# Mutations at the interface of a minibinder and a bacterial nucleotidyl transferase domain protein

The target is a bacterial polymerase nucleotidyl transferase domain-containing protein.

Target sequence: MKDKNEIITFLKAHKEEMQKKYGLRKIGVFGSYVRGDAKKDSDIDIAVEMNEEHIFRNFFALEQYLRENLKTNVDLGIESSIKPYVKKHILEEIIYV

Starting minibinder sequence: SRMVKEEDLELFREQIEIAAARLRERGAAEEDIEELFRKTFEAAKVLPEFAVVNYLRTAIRRLRRKKPPLQ

Here is the predicted structure of the unmutated complex.
Amino acid sequence: MKDKNEIITFLKAHKEEMQKKYGLRKIGVFGSYVRGDAKKDSDIDIAVEMNEEHIFRNFFALEQYLRENLKTNVDLGIESSIKPYVKKHILEEIIYV
Amino acid sequence: SRMVKEEDLELFREQIEIAAARLRERGAAEEDIEELFRKTFEAAKVLPEFAVVNYLRTAIRRLRRKKPPLQ
Repeated sequence: MKDKNEIITFLKAHKEEMQKKYGLRKIGVFGSYVRGDAKKDSDIDIAVEMNEEHIFRNFFALEQYLRENLKTNVDLGIESSIKPYVKKHILEEIIYV
Repeated sequence: SRMVKEEDLELFREQIEIAAARLRERGAAEEDIEELFRKTFEAAKVLPEFAVVNYLRTAIRRLRRKKPPLQ
């Protein structure tokens, strides 16, 4: 199971690639992996902002890319689409790279 | 872009099948999974790509939180 530092290191090292291939503009990790209470079956919670062009194709391609490279299921969400009440809690713990 | 393009429909179907498998593992009722996909395909006909992405992810998360129905 990957820990928080391994996830952050991977995202930092590959951010430019994700920007070019998938239209990524912003990426952060939150949830159980950041809090330290992730279990074996926990998804990695990741929030992104992305360019709108081809966003459907790019969003799911990015989710698959992250799942394959992190060897763990990823729950990818678009940050600007998160309800304000939920977003407040995410912003208290999210780590942007 | 306003709508999911036809060339993306095969990717769309693949993502739905992946989501369905995970929902079944978590005990989601088959009727709920079928309704999710029917509604998502209907939405893809009239909504821009961004809205379809949000619709699908929101609906999947909602089904992950539901408990299996009792018989």

None of these binders has been made or assayed, so every structure and binding effect is a prediction.

## The target helix from F56 to E63

The first trial makes L11E in binder helix 1, and the sequence containing it is predicted to bind more loosely. Binder L11 rests against target R57, whereas the glutamate variant cannot be placed reliably on the target. Glutamate could in principle pair with arginine, but in this setting the leucine's packing may matter more. The starting sequence remains the working design.

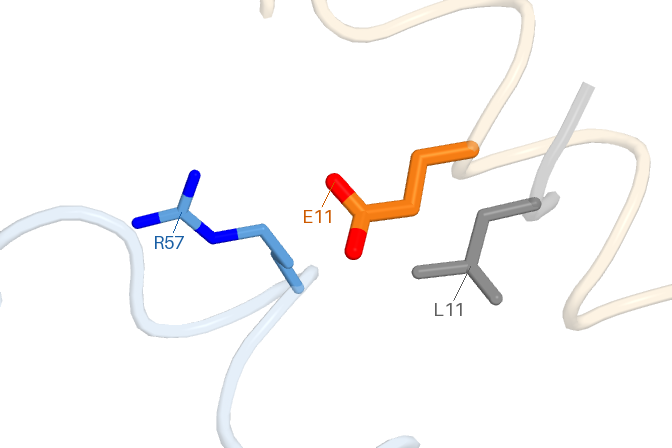
Binder L11E beside target R57, with the old side chain in gray, the new one in orange and the target residue in blue. Here and below, any dashes link polar atoms that lie close in one sampled model; the discussion ignores those that don't recur across predictions.

For F12M+R57M, predicted affinity is greatly improved. In binder helix 1, M12 keeps the contact that F12 makes with target F56. In helix 3, binder R57 lies against target F59 and F60 and forms salt bridges with target E63 and D75; methionine keeps the packing and gives up the bridges. Binder L11 also reaches target F56. A flexible, uncharged side chain plausibly suits these aromatic rings, although neither mutation can be credited from this trial alone. Both enter the working design.

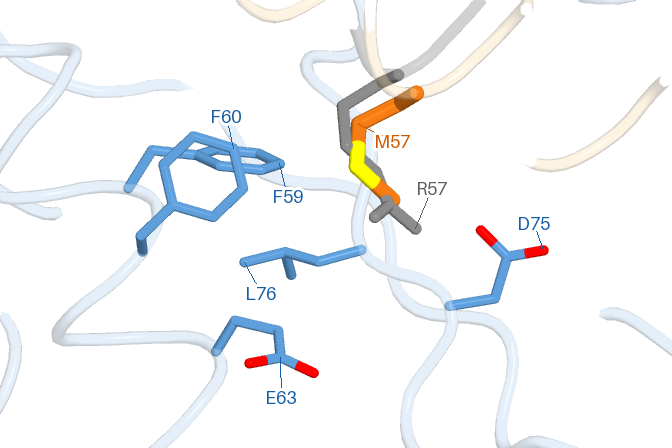
Binder R57M with target F59, F60, E63, D75 and L76.

Computed for S1N+V53Q: much weaker binding. Binder S1 only grazes target E52, while V53 in helix 3 sits among target F56, F59 and I78. The variant has no dependable bound arrangement. A polar amide in that hydrophobic cluster is the likelier cause, but the mutations are not tested separately, and neither is kept.

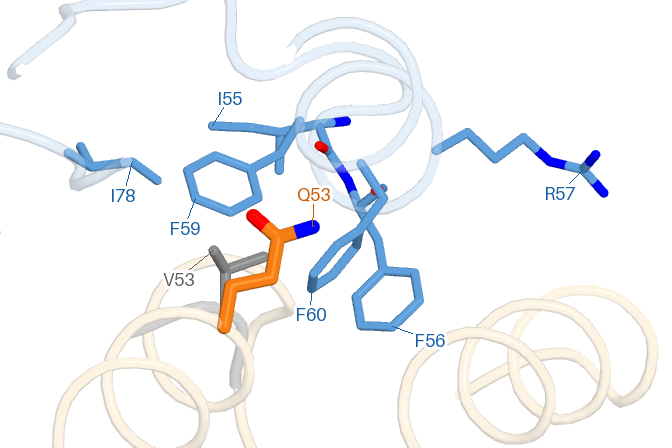
Binder V53Q, laid onto the earlier design's pose, among target I55, F56, F59, F60 and I78.

## The edge from target E52 to R57

The sequence containing M12F+E49K is predicted to bind more loosely. Binder E49 in helix 3 lies against target I55 and F56 and accepts a hydrogen bond from the I55 backbone; lysine keeps only the packing. The restored F12 still touches target F56, but the binder shifts, and its D8 and L11 lose hold of target R57. Either mutation could be responsible, and both are dropped.

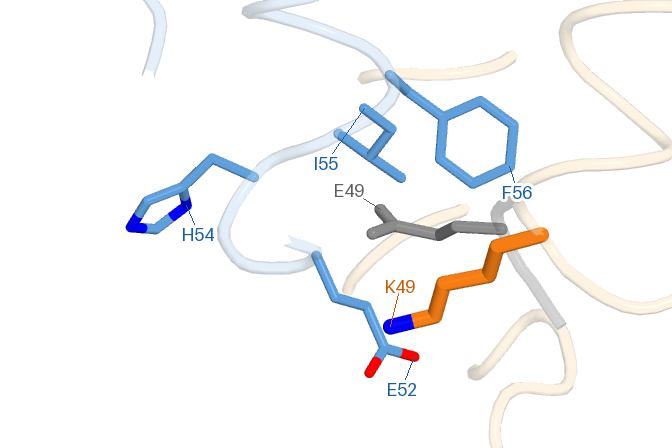
Binder E49K with target E52, H54, I55 and F56.

Predicted affinity class for E49L: greatly improved. Leucine also gives up the backbone hydrogen bond, and it packs against target E52, I55 and F56. The binder shifts, again losing its D8 and L11 contacts with target R57, while binder R2 gains a salt bridge to target E52 and binder R22 a hydrogen bond to target Q64. The surface of I55 and F56 appears to prefer a nonpolar neighbor to a charged one. E49L joins the working design.

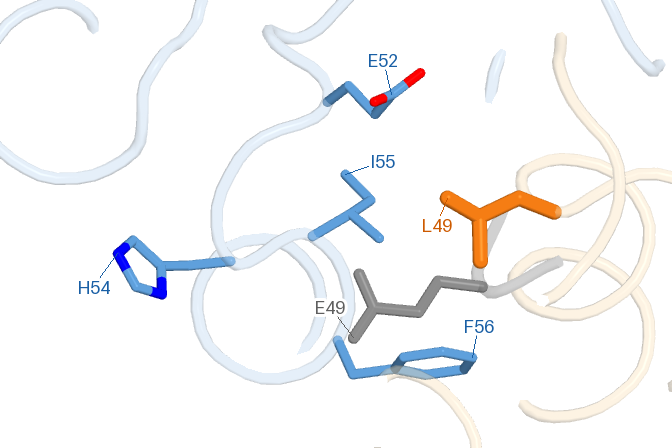
Binder E49L with target E52, H54, I55 and F56.

Computed for L11E+K67Y: tighter binding. By now binder L11 only brushes target F56, whereas E11 packs against target H54 and R57, with a hydrogen bond to the first and a salt bridge to the second. Binder E14 also pairs with target R57, and binder Q15 gains contact with target F56 and R57. Position 67, in a binder loop, makes no lasting contact before or after, so L11E is the more plausible contributor, though it is not isolated. The contrast with the first trial may reflect the shifted pose, in which leucine has little packing left to lose. Both mutations are carried forward.

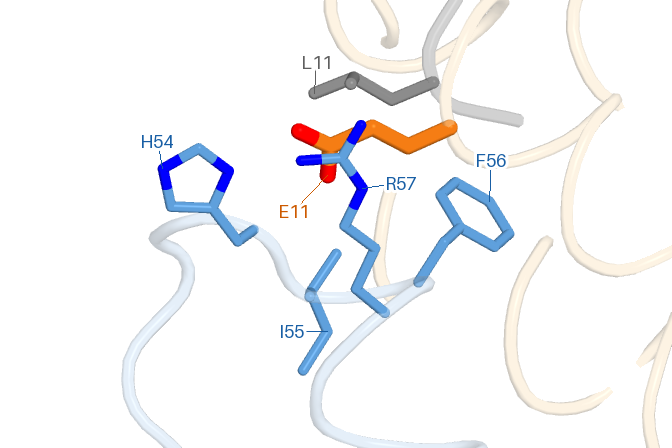
Binder L11E with target H54, I55, F56 and R57.

## The surface around target I55 and I78

The sequence containing Q15Y+F50L is predicted to bind more loosely. In binder helix 3, L50 keeps the contacts of F50 with target E52, I55 and I78. In helix 1, Y15 retains the contacts of Q15 with target F56 and R57 but loses F60, and nearby E11 loses its hydrogen bond to target H54. The bulky tyrosine may disturb the fit of helix 1. Neither mutation is kept.

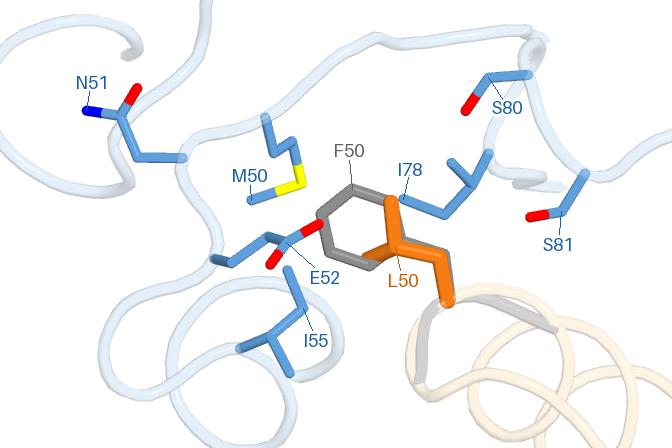
Binder F50L with target E52, I55, I78 and their neighbors.

For F50T, predicted affinity is essentially unaltered. Threonine stays against target I78, loses target E52 and I55, and adds a hydrogen bond to target S81, while binder L49 picks up E52. These gains may offset the lost ring. The working design keeps F50.

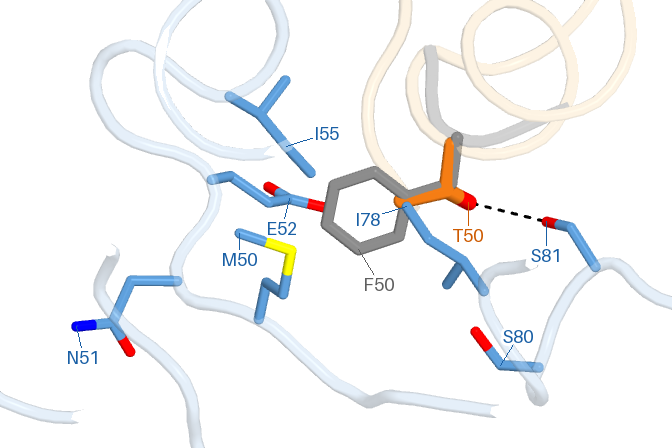
Binder F50T with target E52, I55, I78 and S81.

Computed for K5T+F50L: about the same binding. Binder loop position 5 has no persistent target contact as either residue. L50 touches target E52 and I78 but no longer I55, and binder R65 gains a salt bridge to target D43. Leucine seems tolerated at 50, which points toward Q15Y as the cause of the earlier loss. The working design is unchanged.

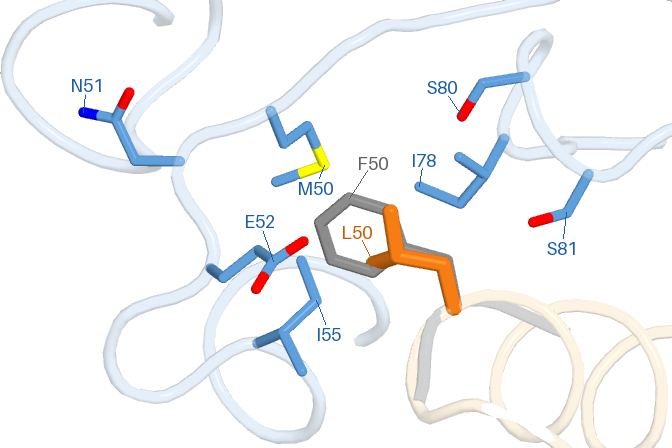
Binder F50L near target E52, I55, I78 and S81.

The sequence containing V46E+F50L is expected to bind about as tightly as the working design. Position 46 in binder helix 2 does not engage the target steadily in either form, and L50 preserves the packing against target E52, I55 and I78. This again suggests that the aromatic ring at 50 is dispensable. Neither mutation is adopted.

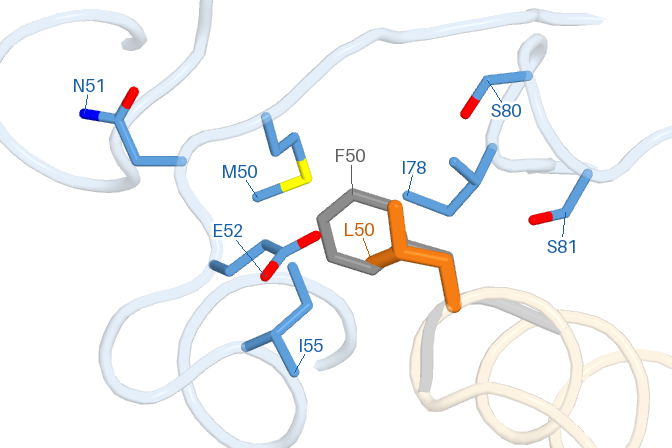
Binder F50L beside target E52, I55, I78 and surrounding residues.

## The flanks at target D43, D75 and S81

Predicted affinity class for R61W: essentially unaltered. Binder R61 in helix 3 forms salt bridges with target D43 and D75 and rests against D75, whereas tryptophan makes only a hydrogen bond to D43. The contacts do not explain why the exchange costs so little, although salt bridges exposed to water often contribute modestly. R61 stays.

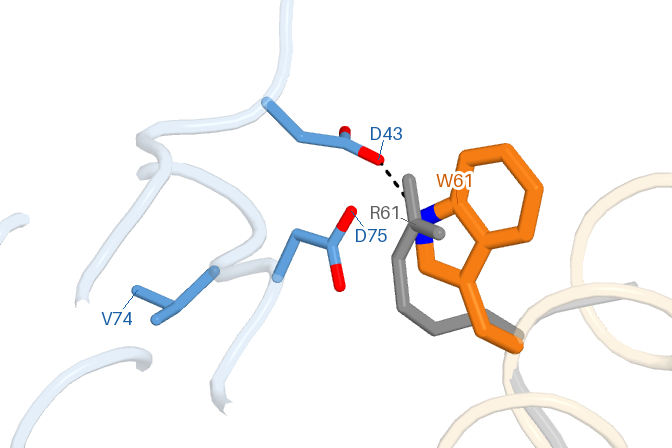
Binder R61W with target D43, V74 and D75.

Computed for A51L: no appreciable change in binding. Binder A51 in helix 3 scarcely reaches target S81, and leucine makes fuller contact with it. A small polar loop residue probably offers little hydrophobic surface to bury. The working design keeps alanine.

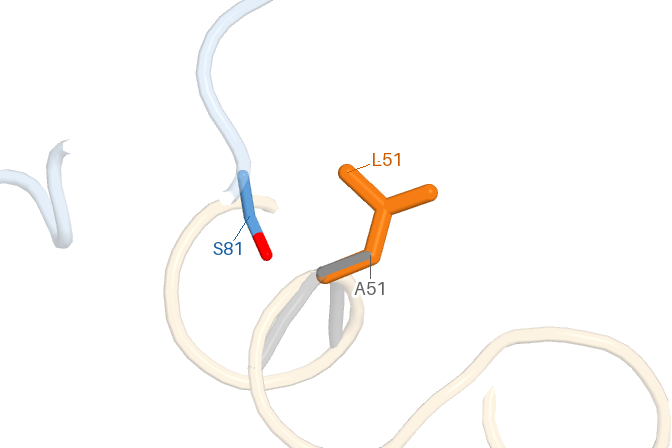
Binder A51L beside target S81.

## The region of target H54 and R57

The sequence containing E11D+F50G is predicted to bind with roughly unchanged tightness. The shorter D11 keeps the hydrogen bond to target H54 but loses the packing and the salt bridge with target R57. G50 gives up the packing of F50 and only skims target I78 and S81, while binder L49 regains target E52. The contacts alone would suggest a loss and do not account for this tolerance. Neither mutation is retained.

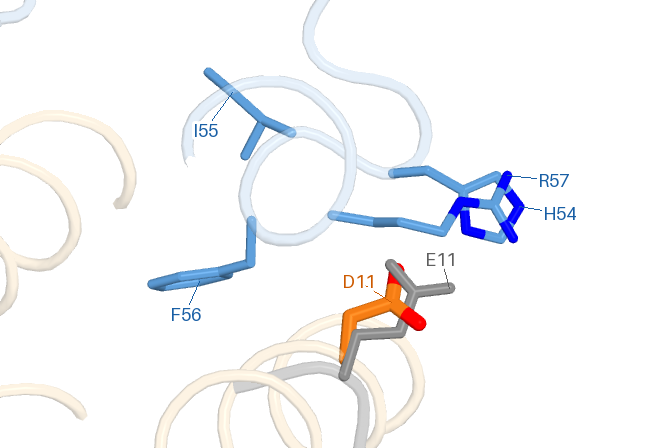
Binder E11D with target H54, I55, F56 and R57.

For E11D alone, predicted affinity is also about the same. Aspartate lies against target H54 and F56 and replaces the polar contacts of glutamate with hydrogen bonds to the backbone of target I55, F56 and R57. Backbone amides at the start of a helix are good partners for a carboxylate, which may compensate for the missing salt bridge. The working design keeps E11.

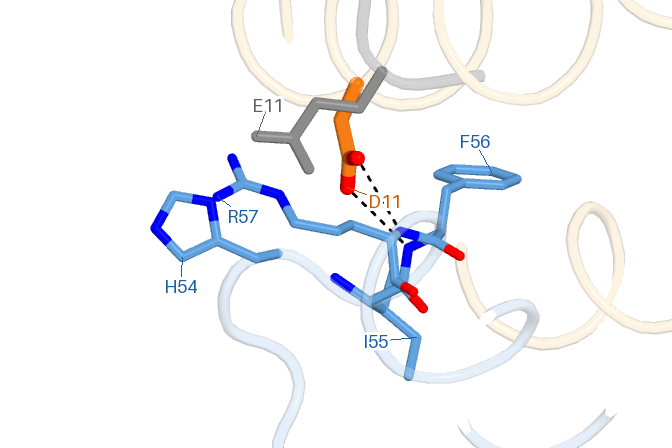
Binder E11D beside the target segment from H54 to R57.

## Binder helix 3 between target F56 and S81

Computed for V52K+N54R: much weaker binding. Binder N54 fits against target G77 and I78 and forms hydrogen bonds to the backbone of I78 and S81; arginine loses all of this and makes only glancing contact with target S81 and I82. Binder K52 still meets target F56, as valine does, but brings a charge to a nonpolar site. The lost asparagine contacts are the more evident explanation, though the lysine may share the cost. Both mutations are discarded.

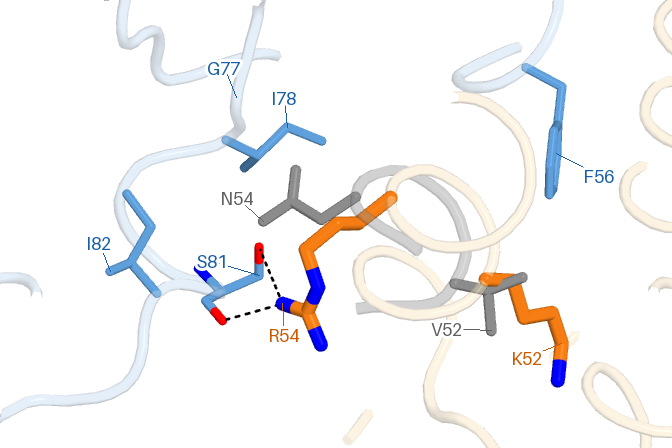
Binder V52K+N54R with target F56, G77, I78, S81 and I82.

The sequence containing V52I is predicted to bind about as tightly as the working design. Both side chains rest against target F56, and the extra carbon apparently neither crowds the ring nor adds useful packing. V52 stays.

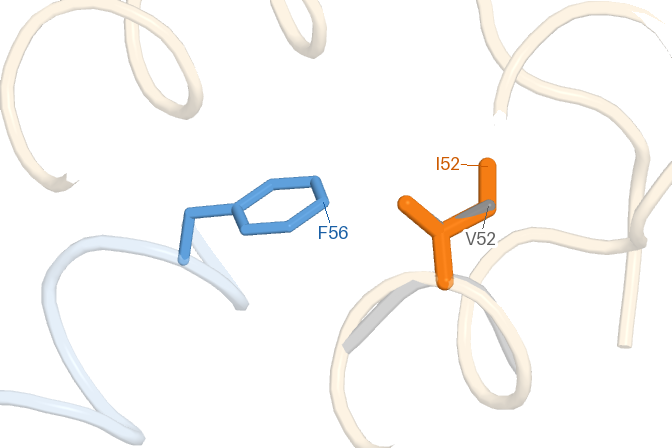
Binder V52I beside target F56.

Predicted affinity class for A51Y: essentially unaltered. Like leucine, tyrosine turns the marginal contact of binder A51 with target S81 into closer packing. The position seems to have room for large side chains without rewarding them, and the mutation is not adopted.

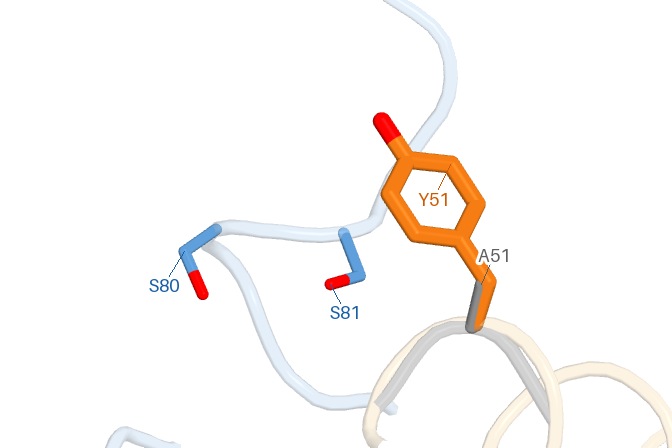
Binder A51Y with target S80 and S81.

## The whole interface

The best design carries L11E+F12M+E49L+R57M+K67Y and is predicted to bind far more tightly than the start, with a confidently modelled interface.

Final minibinder sequence: SRMVKEEDLEEMREQIEIAAARLRERGAAEEDIEELFRKTFEAAKVLPLFAVVNYLMTAIRRLRRKYPPLQ

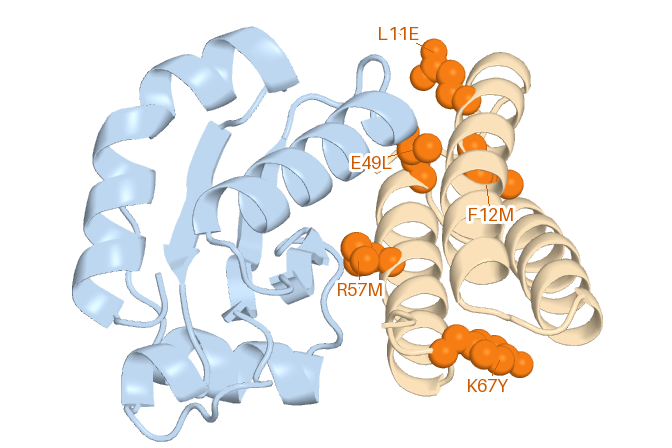
The final complex, with the target in pale blue, the binder in pale orange and the side chains that differ from the start as orange spheres.

The predictions favor a binder that covers target I55, F56, F59, F60 and I78 with nonpolar side chains. Leucine at binder position 49 has the clearest support. Valine at 53, valine or isoleucine at 52, and the jointly introduced methionines at 12 and 57 fit the same pattern, as do the unmutated L56 and I60.

Around this core, the predictions favor polar side chains that fit their local partners: binder N54 against the backbone of target I78 and S81, binder Q15 across target F56, R57 and F60, and either acidic residue at binder position 11 near target H54 and R57. That last preference depends on context, appearing with M12, L49, M57 and Y67 present but not in the starting sequence. Binder positions 50, 51 and 61 accept quite different side chains with little predicted effect.

The changes to avoid are a charged residue at binder position 49 and, on the less certain evidence of paired mutations, glutamine at 53, tyrosine at 15, and long positive side chains at 52 and 54 together.